Side chains at the interface of a minibinder and a DUF4314 protein

A phenylalanine on a beta strand stood in the middle of the target site, offering a binder both an aromatic ring to lean against and a backbone to pair with. The target was a DUF4314 domain-containing protein from Rubrobacteraceae, possibly just one domain of it, and its partner was an 84-residue minibinder. All structures here were modelled, so every effect on binding is a prediction and not a measurement.

Target sequence: MGGEGADAGSHRIREGAPDIRGFLERGSFVSVAARIGNDVSGYVCDWDGNGLLLDVRDPGGDPAGYEFLPWSSVERISAG

Starting binder: MKVVEVTVAAAAVRRAVRERDRRGGRPDPRLLPAEAPLEAVAIRIFRGILGNAPPDVERLPIRVYVDDDVAAARVRRRIRELLA

Modelled complex:
Amino acid sequence: MGGEGADAGSHRIREGAPDIRGFLERGSFVSVAARIGNDVSGYVCDWDGNGLLLDVRDPGGDPAGYEFLPWSSVERISAG
Amino acid sequence: MKVVEVTVAAAAVRRAVRERDRRGGRPDPRLLPAEAPLEAVAIRIFRGILGNAPPDVERLPIRVYVDDDVAAARVRRRIRELLA
């Protein structure tokens, strides 16, 4: 968030791994590496035990719809 | 893994959420027991979108990832029924 102390790391999502979704924050911008398909980026709308809902932005920064990504489809999430 | 892509009218999404609220958050009593969880997930997604989207938006492109073609057909049908 402020300065260098903000958590800038990325987080892998593993089946059976400890739940790291606690770093998610509504309105924050994230990059998602999908297990299948292309990476997507966007603003976090909501999440729950089933998955992640994103307000997707294309590379030009334009809105590209909403995606619900089950946690099983997510390889990694990075801030930024 | 399959993608269900739909573009839905925001007014229909708002109406579906209002109908769920009118029932006190209870599932549509006409649903089979196995269908109620799908409705709950859809409504949660709709609420998340409505909390984010500009209030004047008319169309909402939505993509949902599902396990296979059978799940995709069920999700597509459920969305159409909720927004009918």

In the starting model, the binder's second strand ran alongside the target, with P61, R63 and Y65 making backbone hydrogen bonds to the strand bearing target Y66 and F68. The binder's second helix presented R44, I45, I49 and N52 to the neighbouring surface. Each candidate carried one mutation in the binder and was compared with the current lead, the best design up to that point.

1. The first candidate changed I to G at position 45 and was a far poorer predicted binder than the start. The isoleucine had reached from the second helix to target F68, and with glycine the binder could not be placed reliably. Glycine has no side chain and tends to loosen helices, so lost packing and a less stable helix may both have contributed. The start remained the current lead.

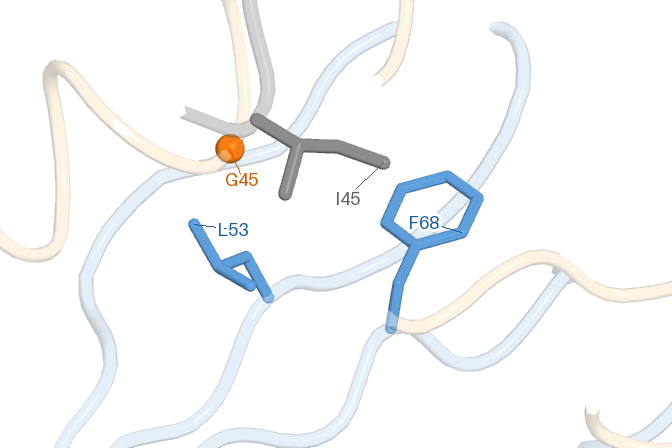
I to G at position 45, overlaid on the earlier design's pose, with the old side chain in gray, the new residue in orange and target L53 and F68 in blue. Each close-up shows one of several predicted models, with close polar atoms joined by dashes; the text follows the consensus of the predictions, so the two can differ.

2. With V to I at position 64, the modelled interface improved greatly. Both residues rested against target F68 from the binder's second strand. Isoleucine keeps the beta branching that suits a strand and adds one carbon, which probably filled the space beside the ring more completely. This candidate became the current lead, and I64 was carried forward.

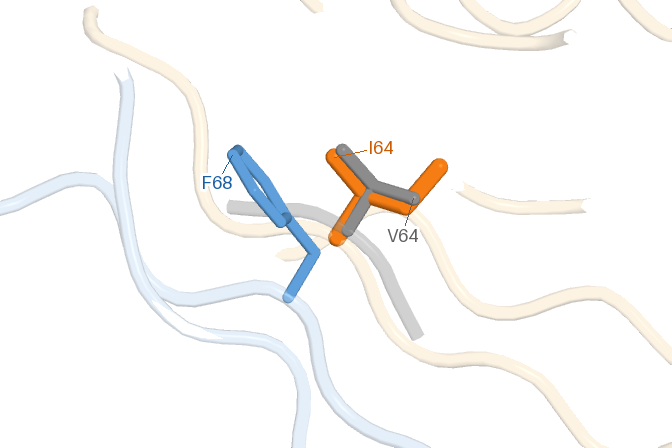
V to I at position 64, beside target F68.

3. Changing I to V at position 49 left computed binding about the same. This helix position touched target L53 and Y66 before and after the mutation. The shorter branched side chain apparently still covered enough of that hydrophobic patch, but it offered no clear advantage, and I49 stayed.

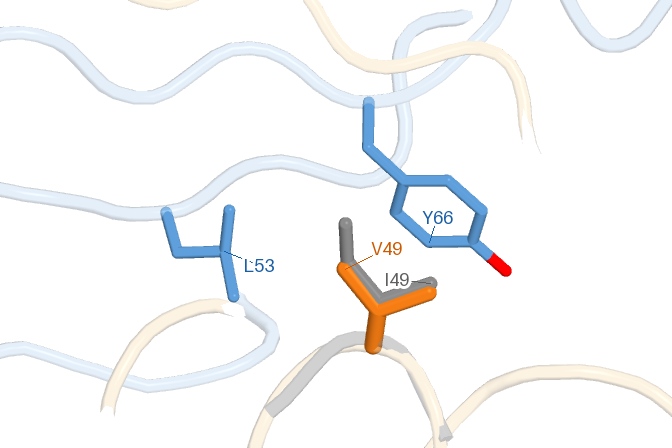
I to V at position 49, with target L53 and Y66.

4. The mutation I to K at position 45 was predicted to diminish binding sharply. Where isoleucine had lain against target F68, lysine yielded no dependable model of the complex. Although the acidic target residues D46 and D48 were nearby, a charged group was probably a poor substitute for a hydrocarbon surface beside the ring. The mutation was dropped.

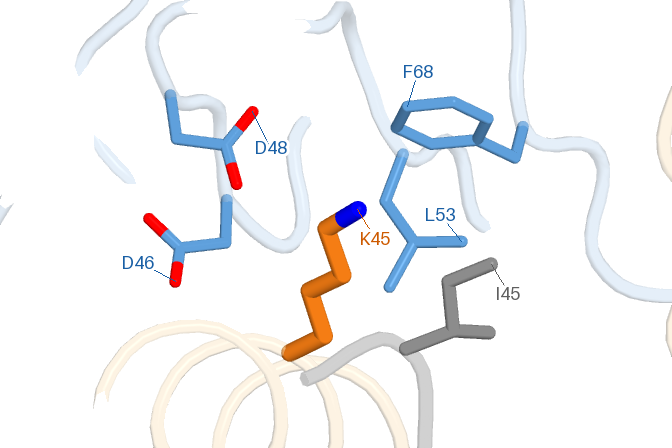
I to K at position 45, with target D46, D48, L53 and F68.

5. After I to L at position 62, computed binding went down. Isoleucine on the second strand had only grazed target Y66, whereas leucine settled against it, so the contacts did not explain the loss. One possibility was that the strand preferred a beta-branched residue. The current lead kept I62.

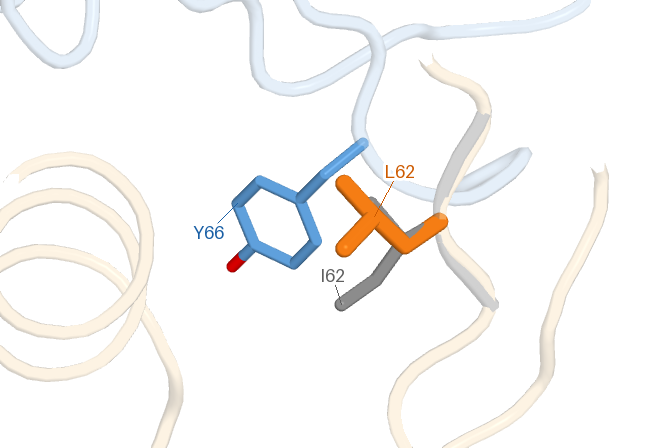
I to L at position 62, next to target Y66.

6. A candidate with P to I at position 61 showed essentially no change in predicted binding. The proline's contact with target G65 disappeared, but the backbone hydrogen bond to target Y66 survived. This suggested that strand pairing mattered more here than the particular side chain. P61 was retained.

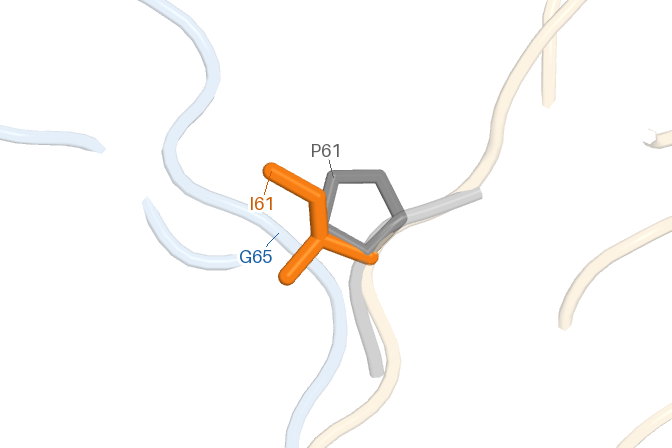
P to I at position 61, near target G65.

7. On changing I to V at position 45, the modelled interface deteriorated. Valine still reached target F68, as isoleucine had, but with one carbon fewer it presumably fitted less snugly. The same shortening had been tolerated at position 49, a reminder that neighbouring turns of a helix can have different demands. I45 stayed.

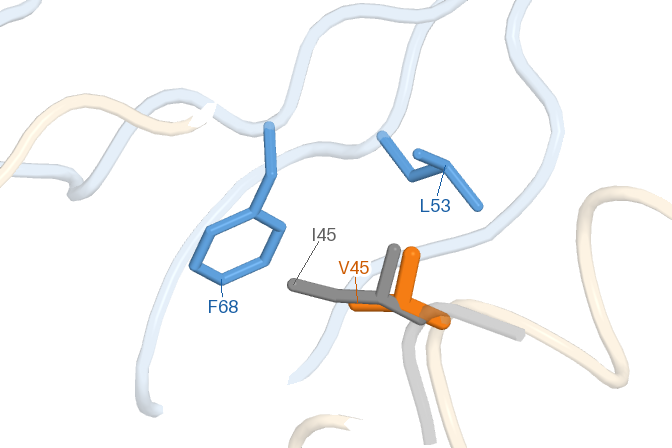
I to V at position 45, with target L53 and F68.

8. Mutating N to Y at position 52 gave a poorer predicted binder. From the second helix, asparagine had touched target C45, D55 and Y66 and hydrogen-bonded to Y66. Tyrosine kept the C45 contact and lay against target G27, hydrogen-bonding to its backbone. These new interactions apparently did not make up for leaving D55 and Y66, and the candidate was set aside.

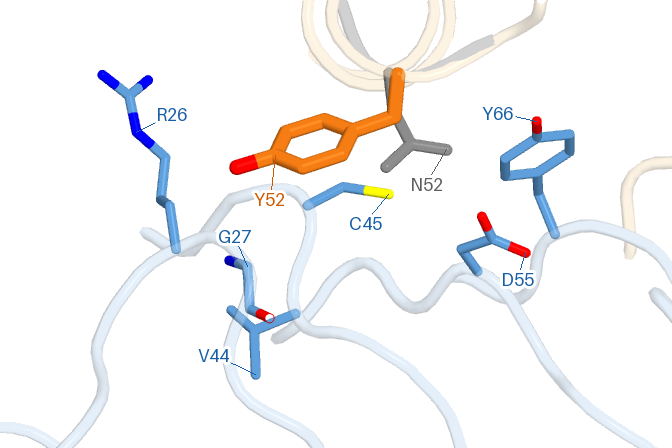
N to Y at position 52, among target R26, G27, V44, C45, D55 and Y66.

9. With A to I at position 53, computed binding went down steeply. This loop alanine had made only glancing contact with target Y66, and the isoleucine candidate had no trustworthy bound arrangement. A bulky, branched residue may have crowded the interface or distorted the loop, so light contact did not necessarily mean spare room. A53 was kept.

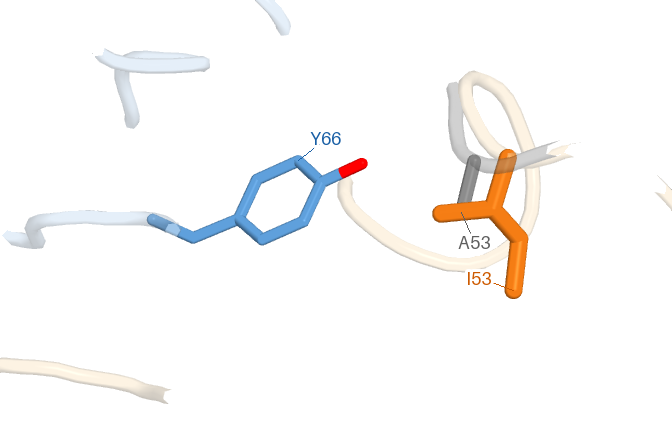
A to I at position 53, beside target Y66.

10. The mutation V to Q at position 41 was predicted to boost binding. Valine on the second helix had scarcely reached target N50, while glutamine hydrogen-bonded to target D48 and N50 and lay against F68. Elsewhere, binder R44 lost its salt bridge to target D46 and its hydrogen bond to the backbone of target W47. The longer amide side chain seemed to suit this polar rim well enough to outweigh those losses. The candidate, carrying Q41 and I64, became the current lead.

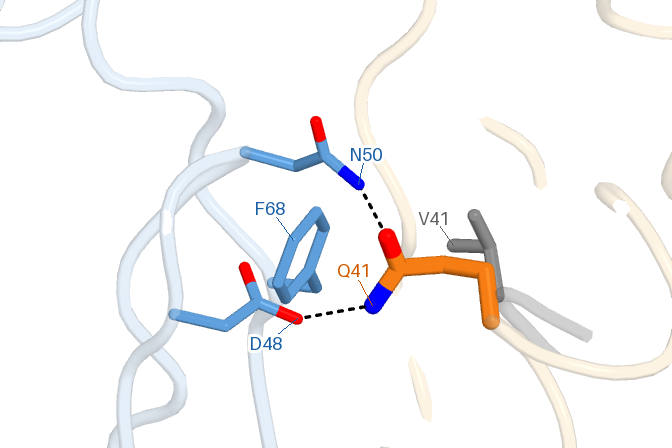
V to Q at position 41, with target D48, N50 and F68.

11. Changing I to S at position 64 produced a far poorer predicted binder. Isoleucine had pressed against target F68, and with serine no convincing complex emerged. The order at this position, isoleucine over valine and serine without a reliable fit, suggested a need for hydrophobic bulk beside the ring. I64 remained.

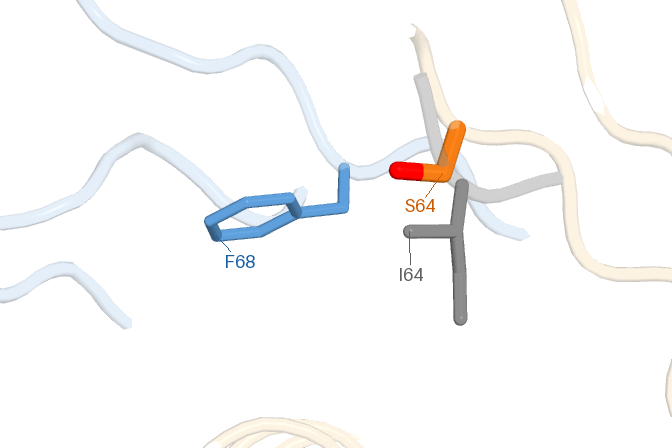
I to S at position 64, beside target F68.

12. When N to Y at position 52 was tried again, now alongside Q41, the modelled interface deteriorated severely. Tyrosine touched target Y43, C45 and D55 but gave up the asparagine's packing and hydrogen bond with Y66. Binder Q41 also lost its hydrogen bond to target D48. The ring had found different partners in the two backgrounds, yet left Y66 in both, a plausible common cause. N52 stayed.

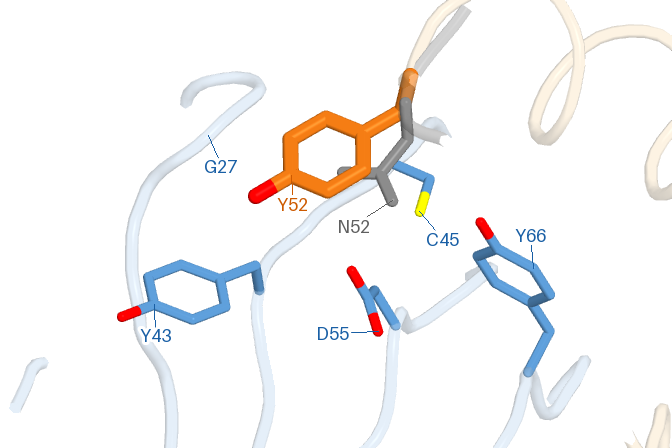
N to Y at position 52, among target G27, Y43, C45, D55 and Y66.

13. Following I to L at position 45, computed binding went down. In the current lead, isoleucine contacted both target L53 and F68, and leucine did likewise. However, binder Q41, a helical turn away, lost its hydrogen bonds to target D48 and N50 and its contact with F68. Moving the branch point may have disturbed that neighbour, and the mutation was not kept.

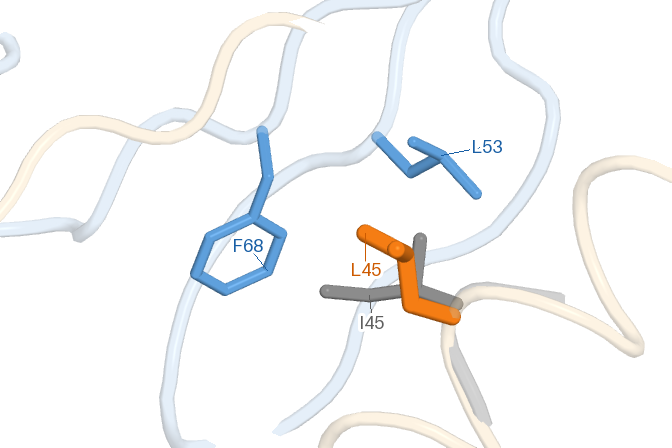
I to L at position 45, with target L53 and F68.

14. The candidate with I to P at position 45 was a much poorer predicted binder. Isoleucine's contacts with target L53 and F68 gave way to a complex too uncertain to interpret. Proline lacks the backbone amide hydrogen that a helix uses, so it probably disrupted the second helix as well as the packing. The current lead was unchanged.

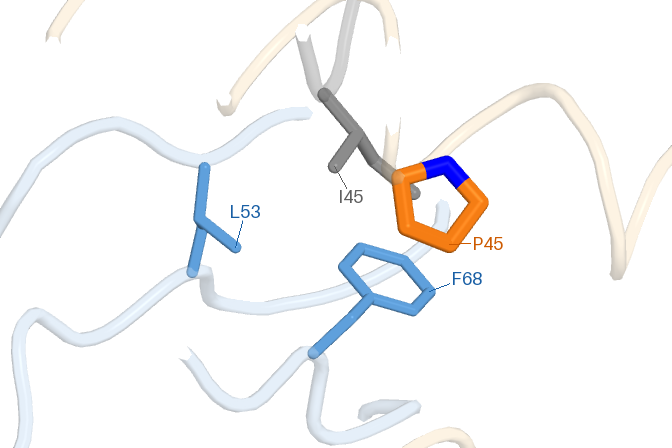
I to P at position 45, near target L53 and F68.

15. Mutating N to K at position 52 was predicted to diminish binding. Lysine touched target Y43, C45 and D55 and formed a salt bridge with D55, but it also came near the positive charge of target R57. The asparagine's interactions with target Y66 were gone, and binder Q41 no longer touched target F68. The salt bridge seemed insufficient to offset these costs, and N52 was retained.

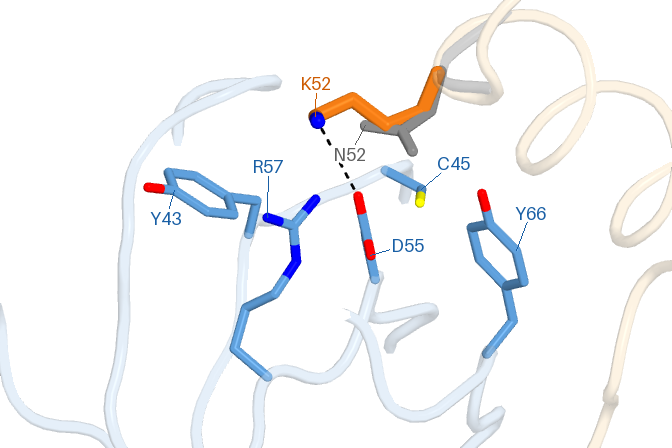
N to K at position 52, among target Y43, C45, D55, R57 and Y66.

16. With V to T at position 66 of the binder, predicted binding held roughly level. Neither residue made a consistent contact with the target from this part of the second strand. Threonine resembles valine in shape and also suits strands, which probably made the exchange easy to accommodate. The current lead kept its valine.

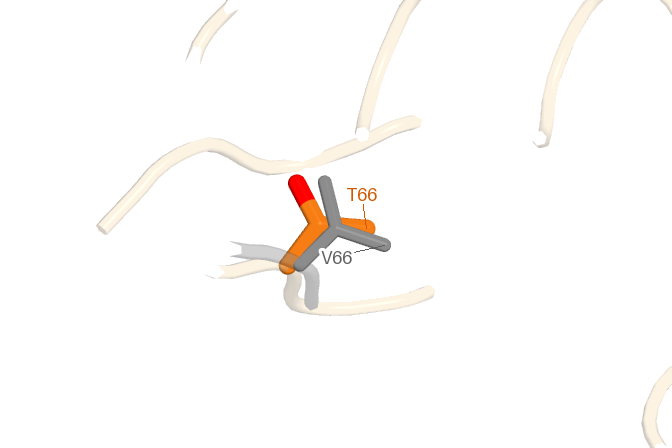
V to T at binder position 66, with no target residue near enough to be drawn.

17. After I to S at position 49, the modelled interface deteriorated greatly. Isoleucine had covered target L53 and Y66, whereas the serine candidate could not be positioned with any certainty. Since valine had been tolerated, the likely requirement was a hydrophobic side chain of moderate size. The mutation was discarded.

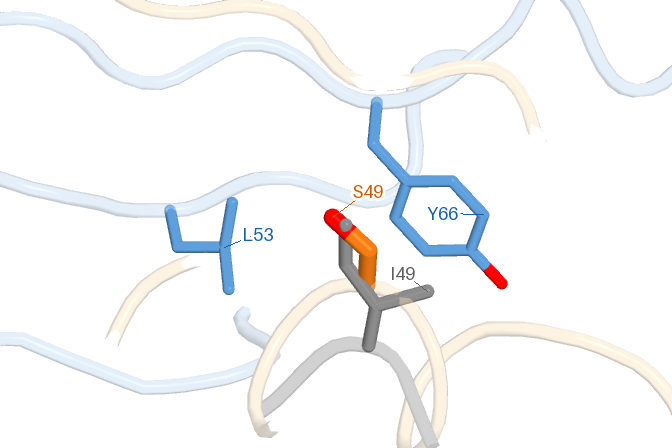
I to S at position 49, overlaid on the earlier design's pose, with target L53 and Y66.

18. On mutating N to H at position 52, computed binding went down sharply. Histidine kept only the contact with target C45, leaving D55 and Y66. Binder Q41 lost its hydrogen bonds to target D48 and N50, and binder M1 parted from target S73. Meanwhile, binder V57 met target P63, and binder L60 and I62 met target Y66. Such scattered changes suggested that the binder had shifted into a less favorable position, and the candidate was not kept.

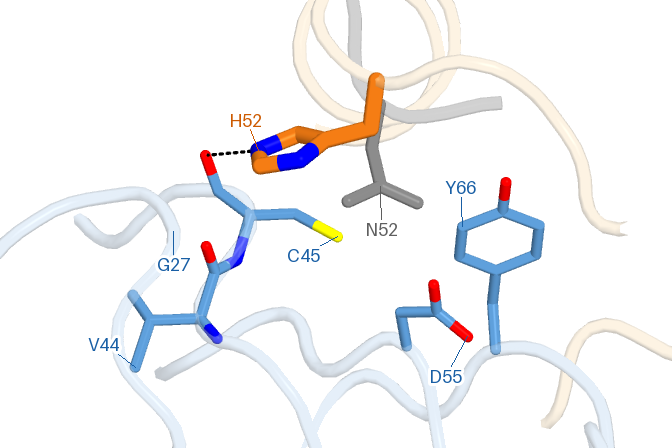
N to H at position 52, among target G27, V44, C45, D55 and Y66.

The best design overall was candidate 10, which combined V to I at position 64 with V to Q at position 41. It was a far better predicted binder than the start, and its interface was modelled with confidence.

Final binder: MKVVEVTVAAAAVRRAVRERDRRGGRPDPRLLPAEAPLEAQAIRIFRGILGNAPPDVERLPIRIYVDDDVAAARVRRRIRELLA

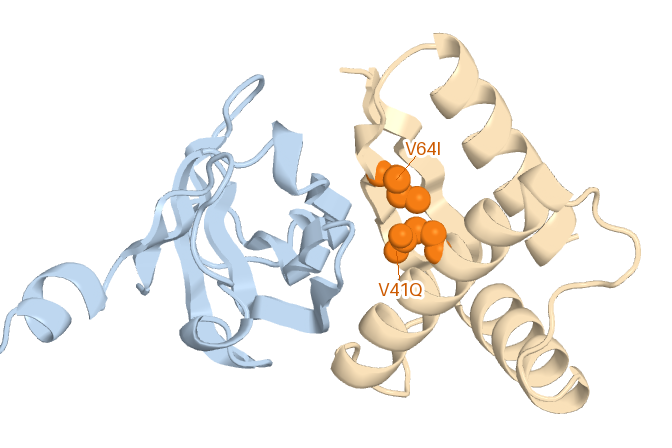
The whole final complex, with the target in pale blue, the binder in pale orange and the side chains that differ from the start as orange spheres.

Taken together, the predictions favored a binder that paired a strand with the target and covered target L53, Y66 and F68 with branched hydrophobic side chains. Binder P61, R63 and Y65 supplied the backbone pairing, while R63 and R44 formed salt bridges with target E67 and D48, respectively, though neither arginine was varied. Isoleucine was the best residue tried at binder positions 45 and 64, and position 49 accepted isoleucine or valine.

Around that core, the predictions favored neutral amides: glutamine at binder position 41 to reach target D48 and N50, and asparagine at 52 to hydrogen-bond to target Y66. They argued against glycine, lysine or proline at binder position 45, serine at 49 or 64, and tyrosine, histidine or lysine at 52. Even where contact with the target was light, they favored keeping a small alanine at 53 and isoleucine over leucine at 62.